Reshaping a nanobody against an eRF1 domain-containing protein

The target was an eRF1 domain-containing protein from the TACK group, possibly a single domain of it: MGAVKKLVLADTMLRETSDEKRLQIEALMKEVERKGGRIIVVSTGHEAGAKLLALGGVAALLRFAQR

The starting nanobody, numbered sequentially rather than by an antibody scheme: QVQLVESGGGLVQAGGSLRLSCAVSGRTSNILGVGWFRQAPGKEREFVAGINWDSGSTYVADSAKGRFTISRDNAKNSVYLQMDSLKPEDTALYYCAAEDLNFLLETGPGGGYAYWGQGTQVTVSS

This is the structural model for those sequences.
């Protein structure tokens, strides 16, 4: 959890996900913020948000860059 | 816990069609989305299309827009990639992959997709 720099969510994600997943995602959001990460919400009215939603609606950006 | 198996690849002439299937089995309750990716020899793997597991919302990459359609059959837990108007540049090994909520923050540098299929070859002859 401390490795997460940003958690990116599509703005419609929580309405379109099952109740069980929604609660788990909400818990993840709280934990990311508690550990100093940021929550970024992307509008599905734009292409980037629509793509994010289609890929699952949530993505994590880590503090350690990847090669 | 989750297995992905691709099928439907093969040899087809330019202008033809193929339908790829991705059978998803195991504990699917935490799957967030399924995407199709492809990799041609000597090239980097690229995203082709994705579908949200719960909502059914889809996105198709620009290179395939208008030619490929992604869909899901809830009864069979299968995701399909309908490929029409195929071109020689569509020749690649096609993979399906799944994002899973339980592994979203546990993966190392590659993050995001926890489960990958073995791939199915698509070859488009001119």
């Amino acid at each position: 959890m401390g490795a997460v720099k940003k958690l990116v969510l599509a703005d419609t994600m929580l309405r379109e996900t099952s109740d069980e997943k929604r609660l788990q995602i909400e818990a993840l959001m709280k934990e990311v913020e508690r550990k100093g990460g940021r929550i970024i919400v992307v509008s599905t009215g734009h292409e980037a948000g629509a793509k994010l939603l289609a890929l699952g609606g949530v993505a994590a950006l880590l503090r350690f860059a990847q090669r | 816990q989750v297995q992905l198996v691709e099928s439907g690849g093969g040899l087809v002439q330019a202008g033809g069609s193929l339908r790829l299937s991705c059978a998803v089995s195991g504990r699917t309750s935490n799957i967030l989305g399924v995407g199709w990716f492809r990799q041609a020899p000597g090239k980097e793997r690229e995203f082709v299309a994705g579908i949200n597991w719960d909502s059914g919302s889809t996105y198709v990459a620009d290179s395939a827009k208008g030619r490929f359609t992604i869909s899901r059959d809830n009864a069979k837990n299968s995701v399909y990639l309908q490929m029409d108007s195929l071109k020689p540049e569509d020749t690649a090994l096609y993979y399906c992959a799944a994002e899973d909520l339980n592994f979203l923050l546990e993966t190392g540098p590659g993050g995001g997709y926890a489960y990958w299929g073995q791939g199915t070859q698509v070859t488009v002859s001119s």

All structures and binding effects here were predicted, not measured, and may be mistaken.

We began with proline in place of the binder's Leu32, aspartate for Gly33, serine for Asp54 and arginine for Thr58. Leu32 had rested on target Gly56, Asp54 had formed a salt bridge with target Lys21, and the other two had only grazed the surface. This variant was predicted to bind far more loosely. It had no reliable pose, and losing the salt bridge was just one possible cause.

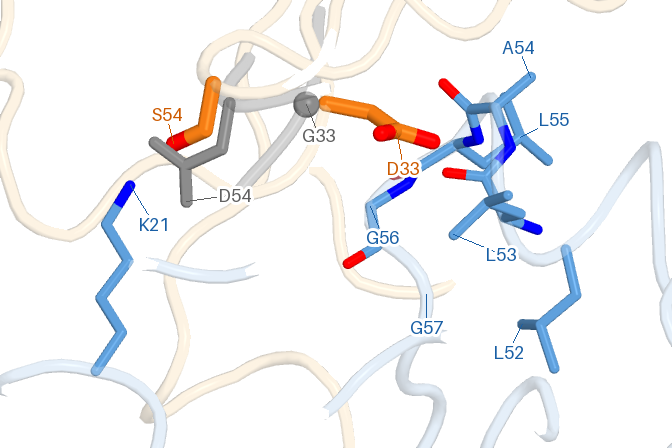
Serine for Asp54 and aspartate for Gly33, overlaid on the earlier pose near target Lys21, Leu55 and Gly56, with old side chains gray, new ones orange and target residues blue. Only one of the repeated predictions is pictured each time, with dashes for its possible hydrogen bonds; some don't hold up in repeat predictions, and the text doesn't count them.

Next came phenylalanine in place of Leu105, a CDR3 residue lying against target Leu28. What did that do? It left predicted affinity about the same. The ring also reached target Val4, Leu7 and Ala60, so this hydrophobic patch apparently accepted extra bulk without rewarding it. We kept the baseline, our best design so far.

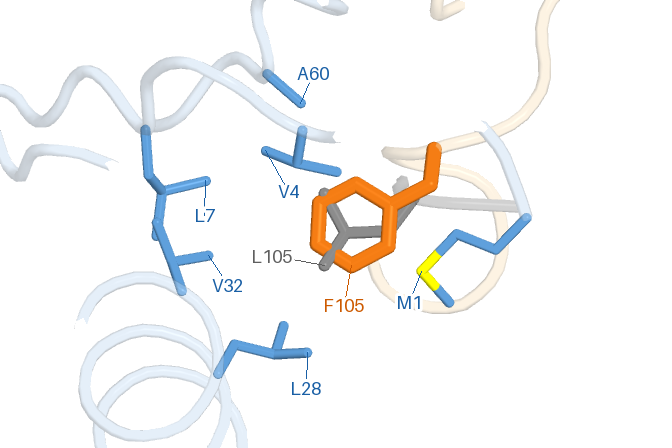
Phenylalanine in place of Leu105, beside target Val4, Leu7, Leu28 and Ala60.

Then we had alanine in place of Ile51, threonine for Ser55, phenylalanine for Leu104 and glutamate for Pro109. Ile51 and Ser55 had hydrogen-bonded to the target's Ala54 backbone and Glu16 respectively, Leu104 had touched its Val58, and Pro109 had lacked a steady partner. These replacements weakened predicted binding. Without a trustworthy pose, none could be singled out.

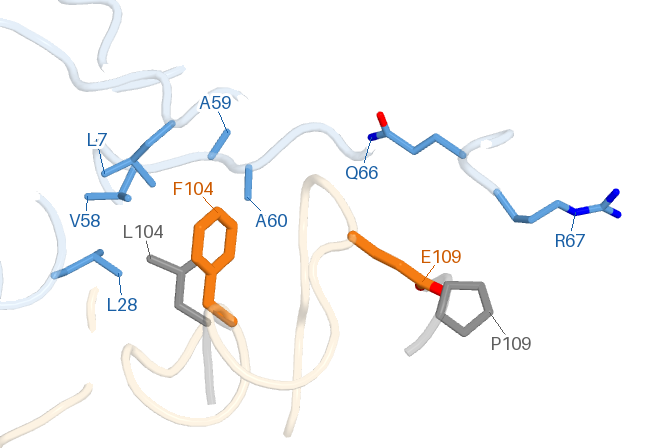
Phenylalanine for Leu104 and glutamate for Pro109, with target Val58, Ala59, Gln66 and Arg67.

Another step put asparagine in place of Leu32, threonine for Asn52, glutamate for Tyr59 and asparagine for Gly108. On the target, Leu32 had met Gly56, Asn52 had bonded to the backbone of Leu53 and Ala54, Tyr59 had engaged Glu47 and Lys51, and Gly108 had brushed Leu62. Predicted binding afterward was far weaker. No dependable pose emerged, though disturbing those backbone bonds may have contributed.

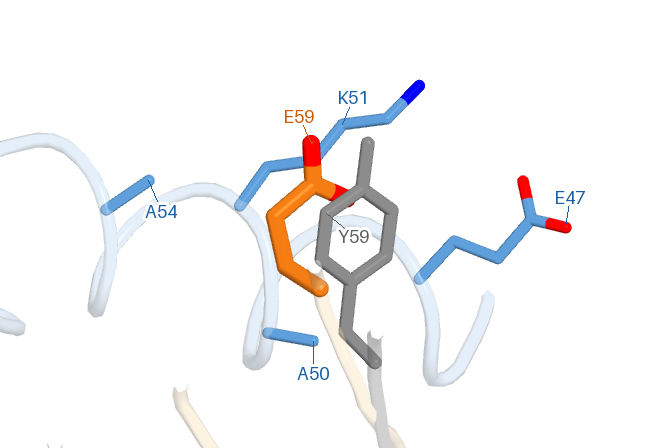
Glutamate in place of Tyr59, near target Glu47 and Lys51.

Now take proline alone in place of Tyr59, the CDR2 residue that had hydrogen-bonded to target Glu47 and leaned on Lys51. The binder was predicted to hold far more loosely, with no convincing pose. Proline lacks a backbone NH and restricts the chain, so it probably distorted the strand there.

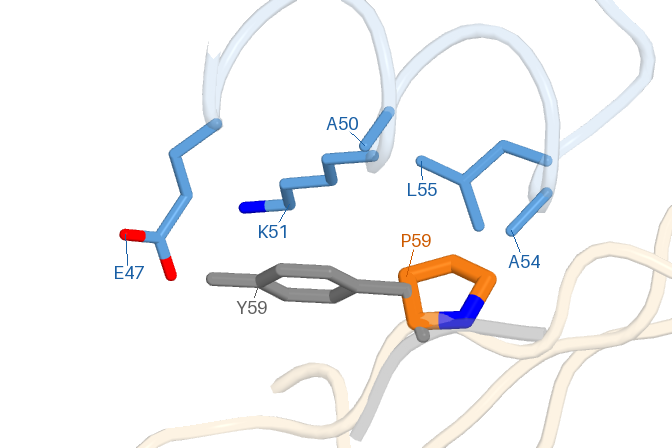
Proline in place of Tyr59, overlaid on the earlier pose near target Glu47 and Lys51.

In CDR1, we tried phenylalanine in place of Asn30, which had skimmed target Lys21 and Gln24. This left predicted affinity essentially unchanged. The ring settled against those two and target Glu20, but covering such polar side chains probably offered little. The baseline stayed.

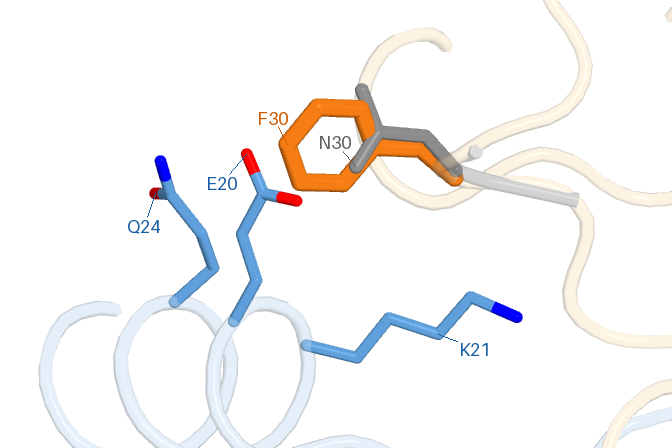
Phenylalanine in place of Asn30, beside target Glu20, Lys21 and Gln24.

The next step combined tryptophan in place of Ile51, tyrosine for Asp54, phenylalanine for Leu104 and methionine for Leu105. Their respective target partners had been the Ala54 backbone, Thr17 and Lys21, Val58, and Leu28. The combination greatly weakened predicted binding. The pose was uncertain, so crowding and the missing salt bridge remained guesses.

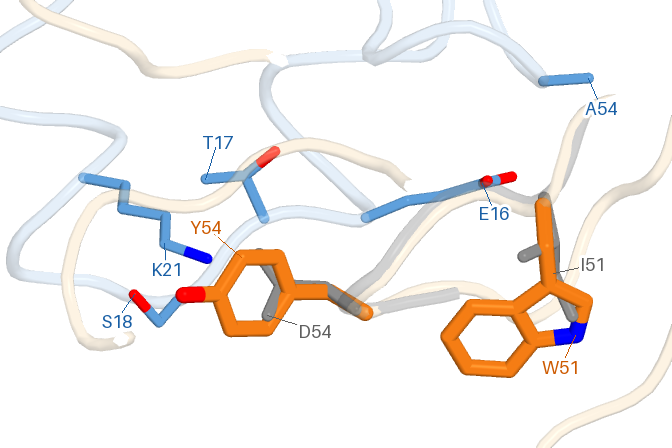
Tyrosine for Asp54 and tryptophan for Ile51, overlaid on the earlier pose near target Thr17, Lys21 and Ala54.

Then came lysine in place of Glu99, a CDR3 residue that had only brushed target Leu55, Gly56, Val58 and Ala59. Predicted binding was stronger, and this became the baseline. The lysine lay against target Leu55 and hydrogen-bonded to the backbone there and at Val58. The likely reason was that lysine can donate hydrogen bonds to backbone carbonyls, which glutamate cannot.

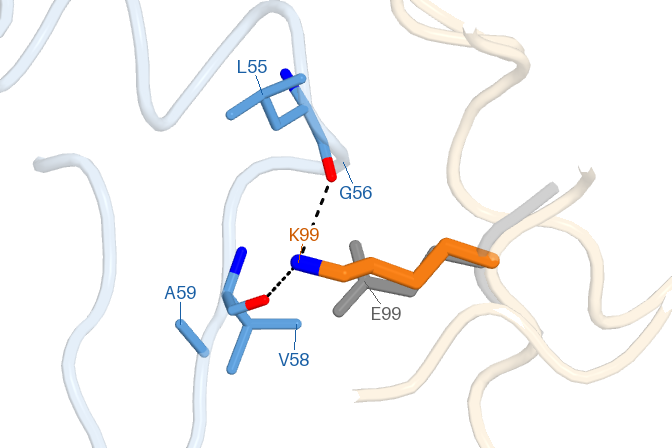
Lysine in place of Glu99, with target Leu55, Gly56 and Val58.

On that design we put valine in place of Ile31, isoleucine for Leu32, phenylalanine for Gly33 and aspartate for Tyr59. Ile31 had made a backbone hydrogen bond to target Lys21, the next two had sat by target Gly56, and Tyr59 by target Glu47 and Lys51. This binder was predicted to bind more loosely. Its Asp59 formed a salt bridge with target Lys51 and its Phe33 covered target Leu55, but its residues 51 and 52 lost their backbone bonds to target Ala54. Perhaps CDR2 had been nudged out of position.

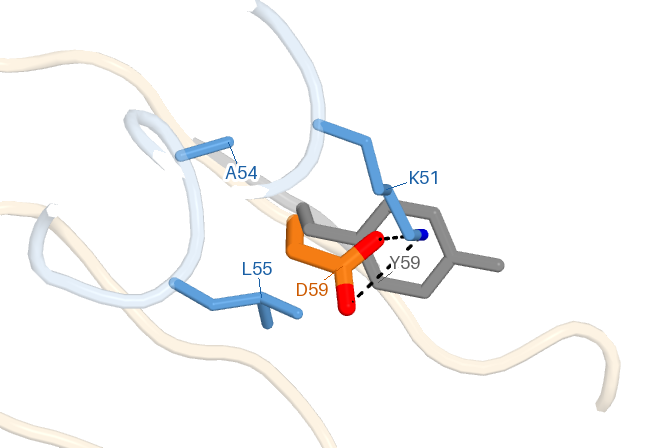
Aspartate in place of Tyr59, with the old binder overlaid on the new pose near target Lys51, Ala54 and Leu55.

What about threonine in place of Leu104, which had pressed against target Val58? It lowered predicted affinity. Threonine hardly reached that strand, and the binder's Leu105 let go of target Met1 and Val4. A short, polar side chain seemed a poor match for this greasy surface.

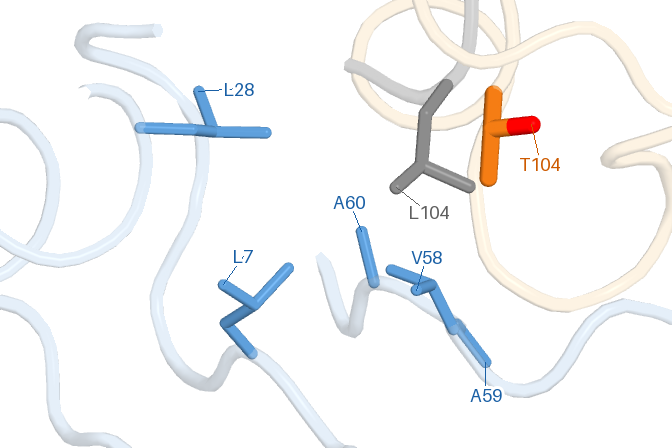
Threonine in place of Leu104, near target Val58, Ala59 and Ala60.

Next we had serine in place of Asn30, alanine for Gly33, valine for Leu104 and proline for Thr107. On the target, Asn30 had grazed Lys21 and Gln24, Gly33 had grazed Gly56, and Leu104 and Thr107 had rested on Val58 and Leu62. These replacements strengthened predicted binding and were all carried forward. Ala33 reached target Leu55, while Val104 and Pro107 kept their partners. Valine is shaped like threonine, suggesting that polarity had been the earlier trouble, though no single replacement could claim this gain.

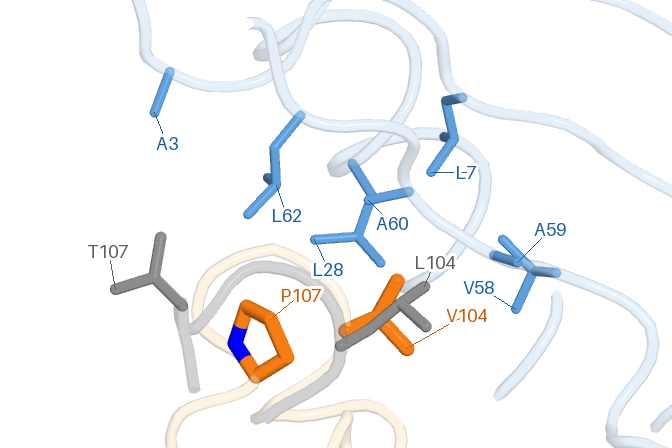
Valine for Leu104 and proline for Thr107, with target Val58 and Leu62.

We then put serine in place of Gly50, which had just touched target Ala54, and phenylalanine for Lys99, with its bonds to the target backbone. Predicted binding was weaker. Ser50 hydrogen-bonded to the backbone of target Ala54 and Phe99 lay on target Gly56, but the lysine's bonds were gone, plausibly the greater loss.

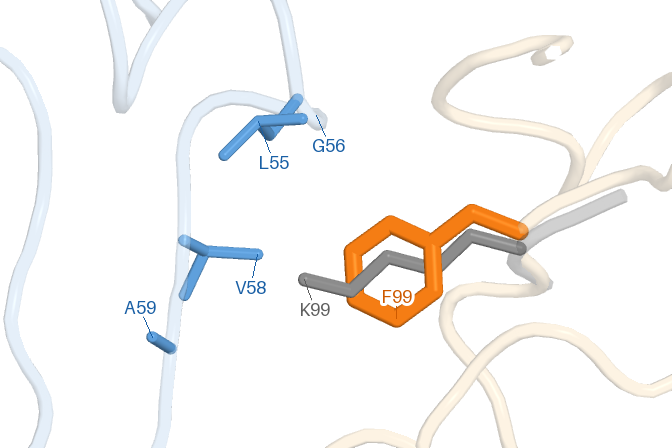
Phenylalanine in place of Lys99, near target Leu55, Gly56 and Val58.

As for methionine in place of Leu101, which had sat on the target helix at Gln24, Ile25 and Leu28, the variant was predicted to bind much like the baseline. Methionine traded target Leu28 for Lys21, apparently an even exchange, and was not kept.

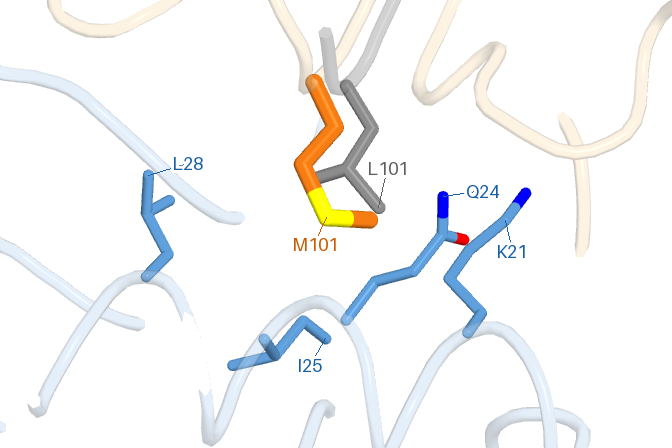
Methionine in place of Leu101, against target Lys21, Gln24, Ile25 and Leu28.

Another step paired serine in place of Leu32 with histidine for Tyr59, where the old residues had touched target Gly56 and Lys51. It left predicted affinity roughly level, so the baseline stood. Both newcomers kept those contacts, suggesting that neither original side chain was essential.

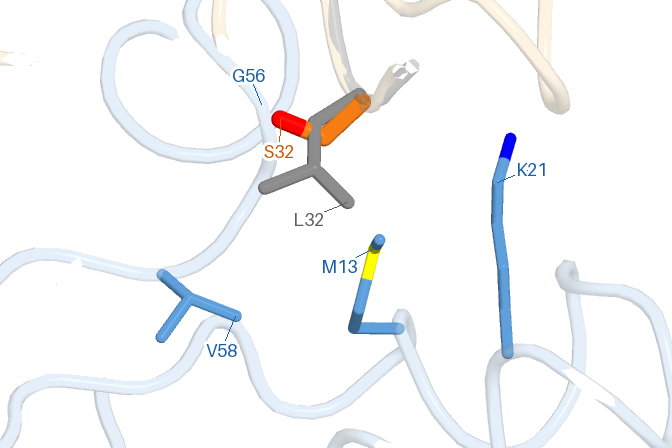
Serine in place of Leu32, near target Gly56 and Val58.

Then came glutamate in place of Tyr59, still beside target Lys51, and tryptophan for Leu105, which now touched target Val4, Leu28 and Val32. The pair weakened predicted binding. Glu59 met target Lys51 without a salt bridge, and Trp105 left target Val4 and Leu28, lying on Val32 and Ala60. Tryptophan may have been too large, or the acid unwelcome near target Glu47.

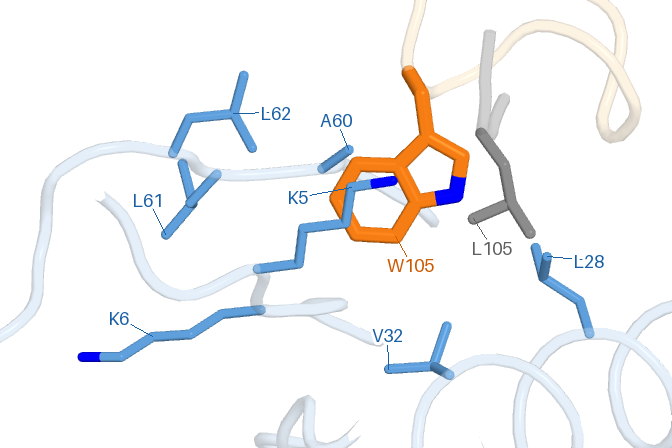
Tryptophan in place of Leu105, with target Leu28, Val32 and Ala60.

We next tried threonine in place of Ser55, which had leaned on target Glu16, together with methionine for Leu101 on the target helix. Predicted binding was stronger, giving a new baseline. Met101 now reached target Lys21 while keeping Gln24, Ile25 and Leu28, and Thr55 made only glancing contact. Since methionine alone had been neutral, threonine or the pairing presumably mattered, though its own contacts did not show why.

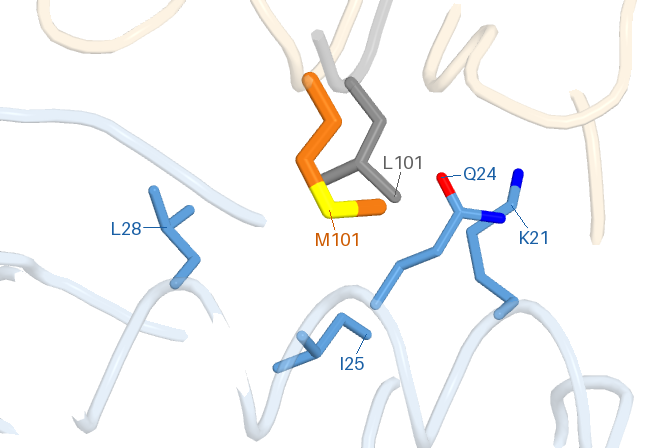
Methionine in place of Leu101, alongside target Lys21, Gln24, Ile25 and Leu28.

Then we put methionine in place of Asn52, isoleucine for Thr55, tryptophan for Ser57 and leucine for Met101. Asn52 had bonded to the target backbone at Leu53 and Ala54, Thr55 and Ser57 had also sat by target Leu53, and Met101 had spanned the target helix. This binder was predicted to bind far more loosely. No credible pose was found, and bulky, nonpolar groups may have spoiled CDR2's close approach.

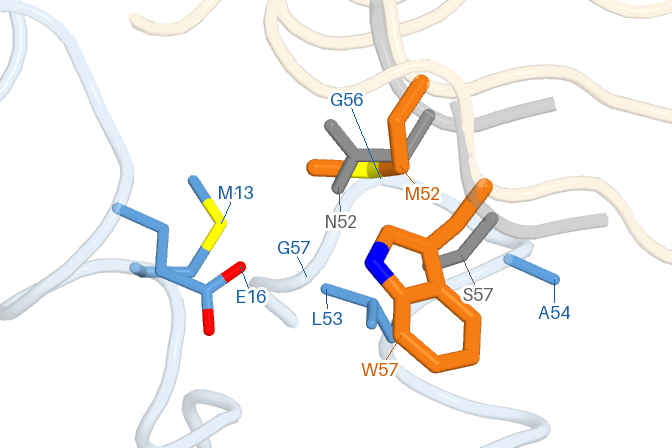
Methionine for Asn52 and tryptophan for Ser57, near target Glu16, Leu53 and Ala54.

What did isoleucine do in place of Tyr59, whose remaining partner was target Lys51? It raised predicted affinity and joined the baseline. Isoleucine nestled against target Lys51, Ala54 and Leu55, although the binder's Asn52 lost its backbone bond to target Ala54. A branched hydrocarbon suits a strand, and probably fitted this largely nonpolar spot better than a ring or an acid.

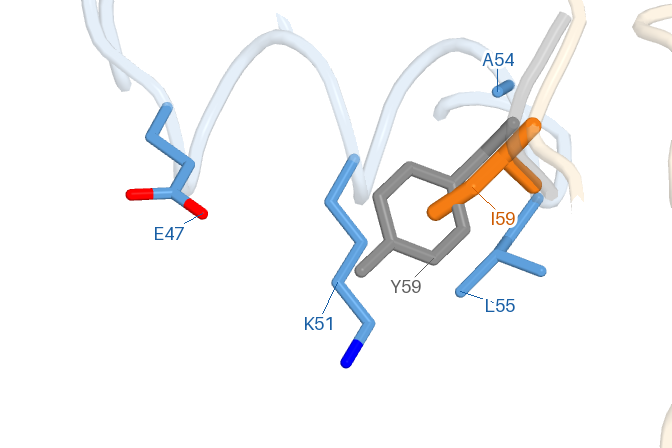
Isoleucine in place of Tyr59, with target Lys51, Ala54 and Leu55.

Next came methionine in place of Asn52, tyrosine for Val104, lysine for Leu105 and valine for Pro107. On the target, Asn52 had bonded to the Leu53 backbone, Val104 had touched Val58 and Ala59, Leu105 had met Val4, Leu28, Glu31 and Val32, and Pro107 had covered Leu62. These replacements greatly weakened predicted binding. With no reliable pose, a charge in the hydrophobic patch and the loss of Asn52 were only suspects.

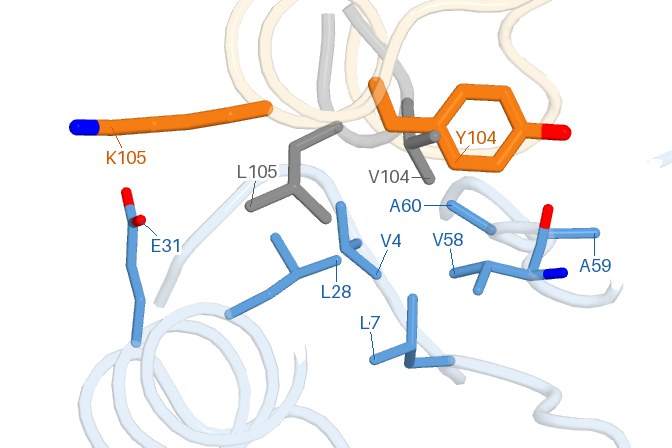
Lysine for Leu105 and tyrosine for Val104, overlaid on the earlier pose near target Leu28, Glu31 and Val58.

The best design overall was therefore the one that gained Ile59, having already acquired Ser30, Ala33, Thr55, Lys99, Met101, Val104 and Pro107. It was predicted to bind far better than the starting nanobody, with a confidently modelled interface.

Its sequence was: QVQLVESGGGLVQAGGSLRLSCAVSGRTSSILAVGWFRQAPGKEREFVAGINWDTGSTIVADSAKGRFTISRDNAKNSVYLQMDSLKPEDTALYYCAAKDMNFVLEPGPGGGYAYWGQGTQVTVSS

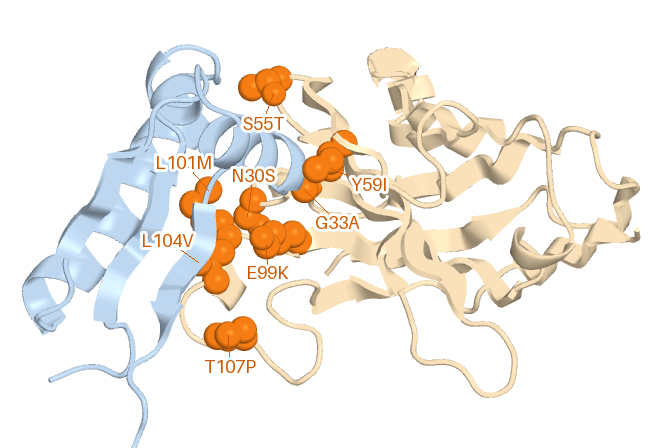
The final complex, with the target pale blue, the binder pale orange and side chains that differ from the start as orange spheres.

So what did this target want? The predictions favored moderately sized, nonpolar side chains in the binder: methionine or leucine at 101 on the target helix around Ile25, valine or leucine at 104 on target Val58, leucine or phenylalanine at 105 by target Leu28, and isoleucine at 59 against target Ala54 and Leu55. Binder Pro107 and framework Phe47 covered target Leu62 and Leu55 respectively.

They also favored a few well-placed polar groups, most clearly binder Lys99 reaching the target backbone at Leu55. Binder Asn52 bonded to the target backbone at Leu53, and binder Asp54 paired with target Lys21. Every variant lacking either fared far worse in the predictions, though always with other replacements present. Binder positions 30 and 32 were more forgiving.

The predictions argued against proline at binder position 59 and threonine at 104. Less certainly, because they came in combinations, they disfavored acids at 59, aromatics at 99 or 104, tryptophan or lysine at 105, and added bulk in CDR2.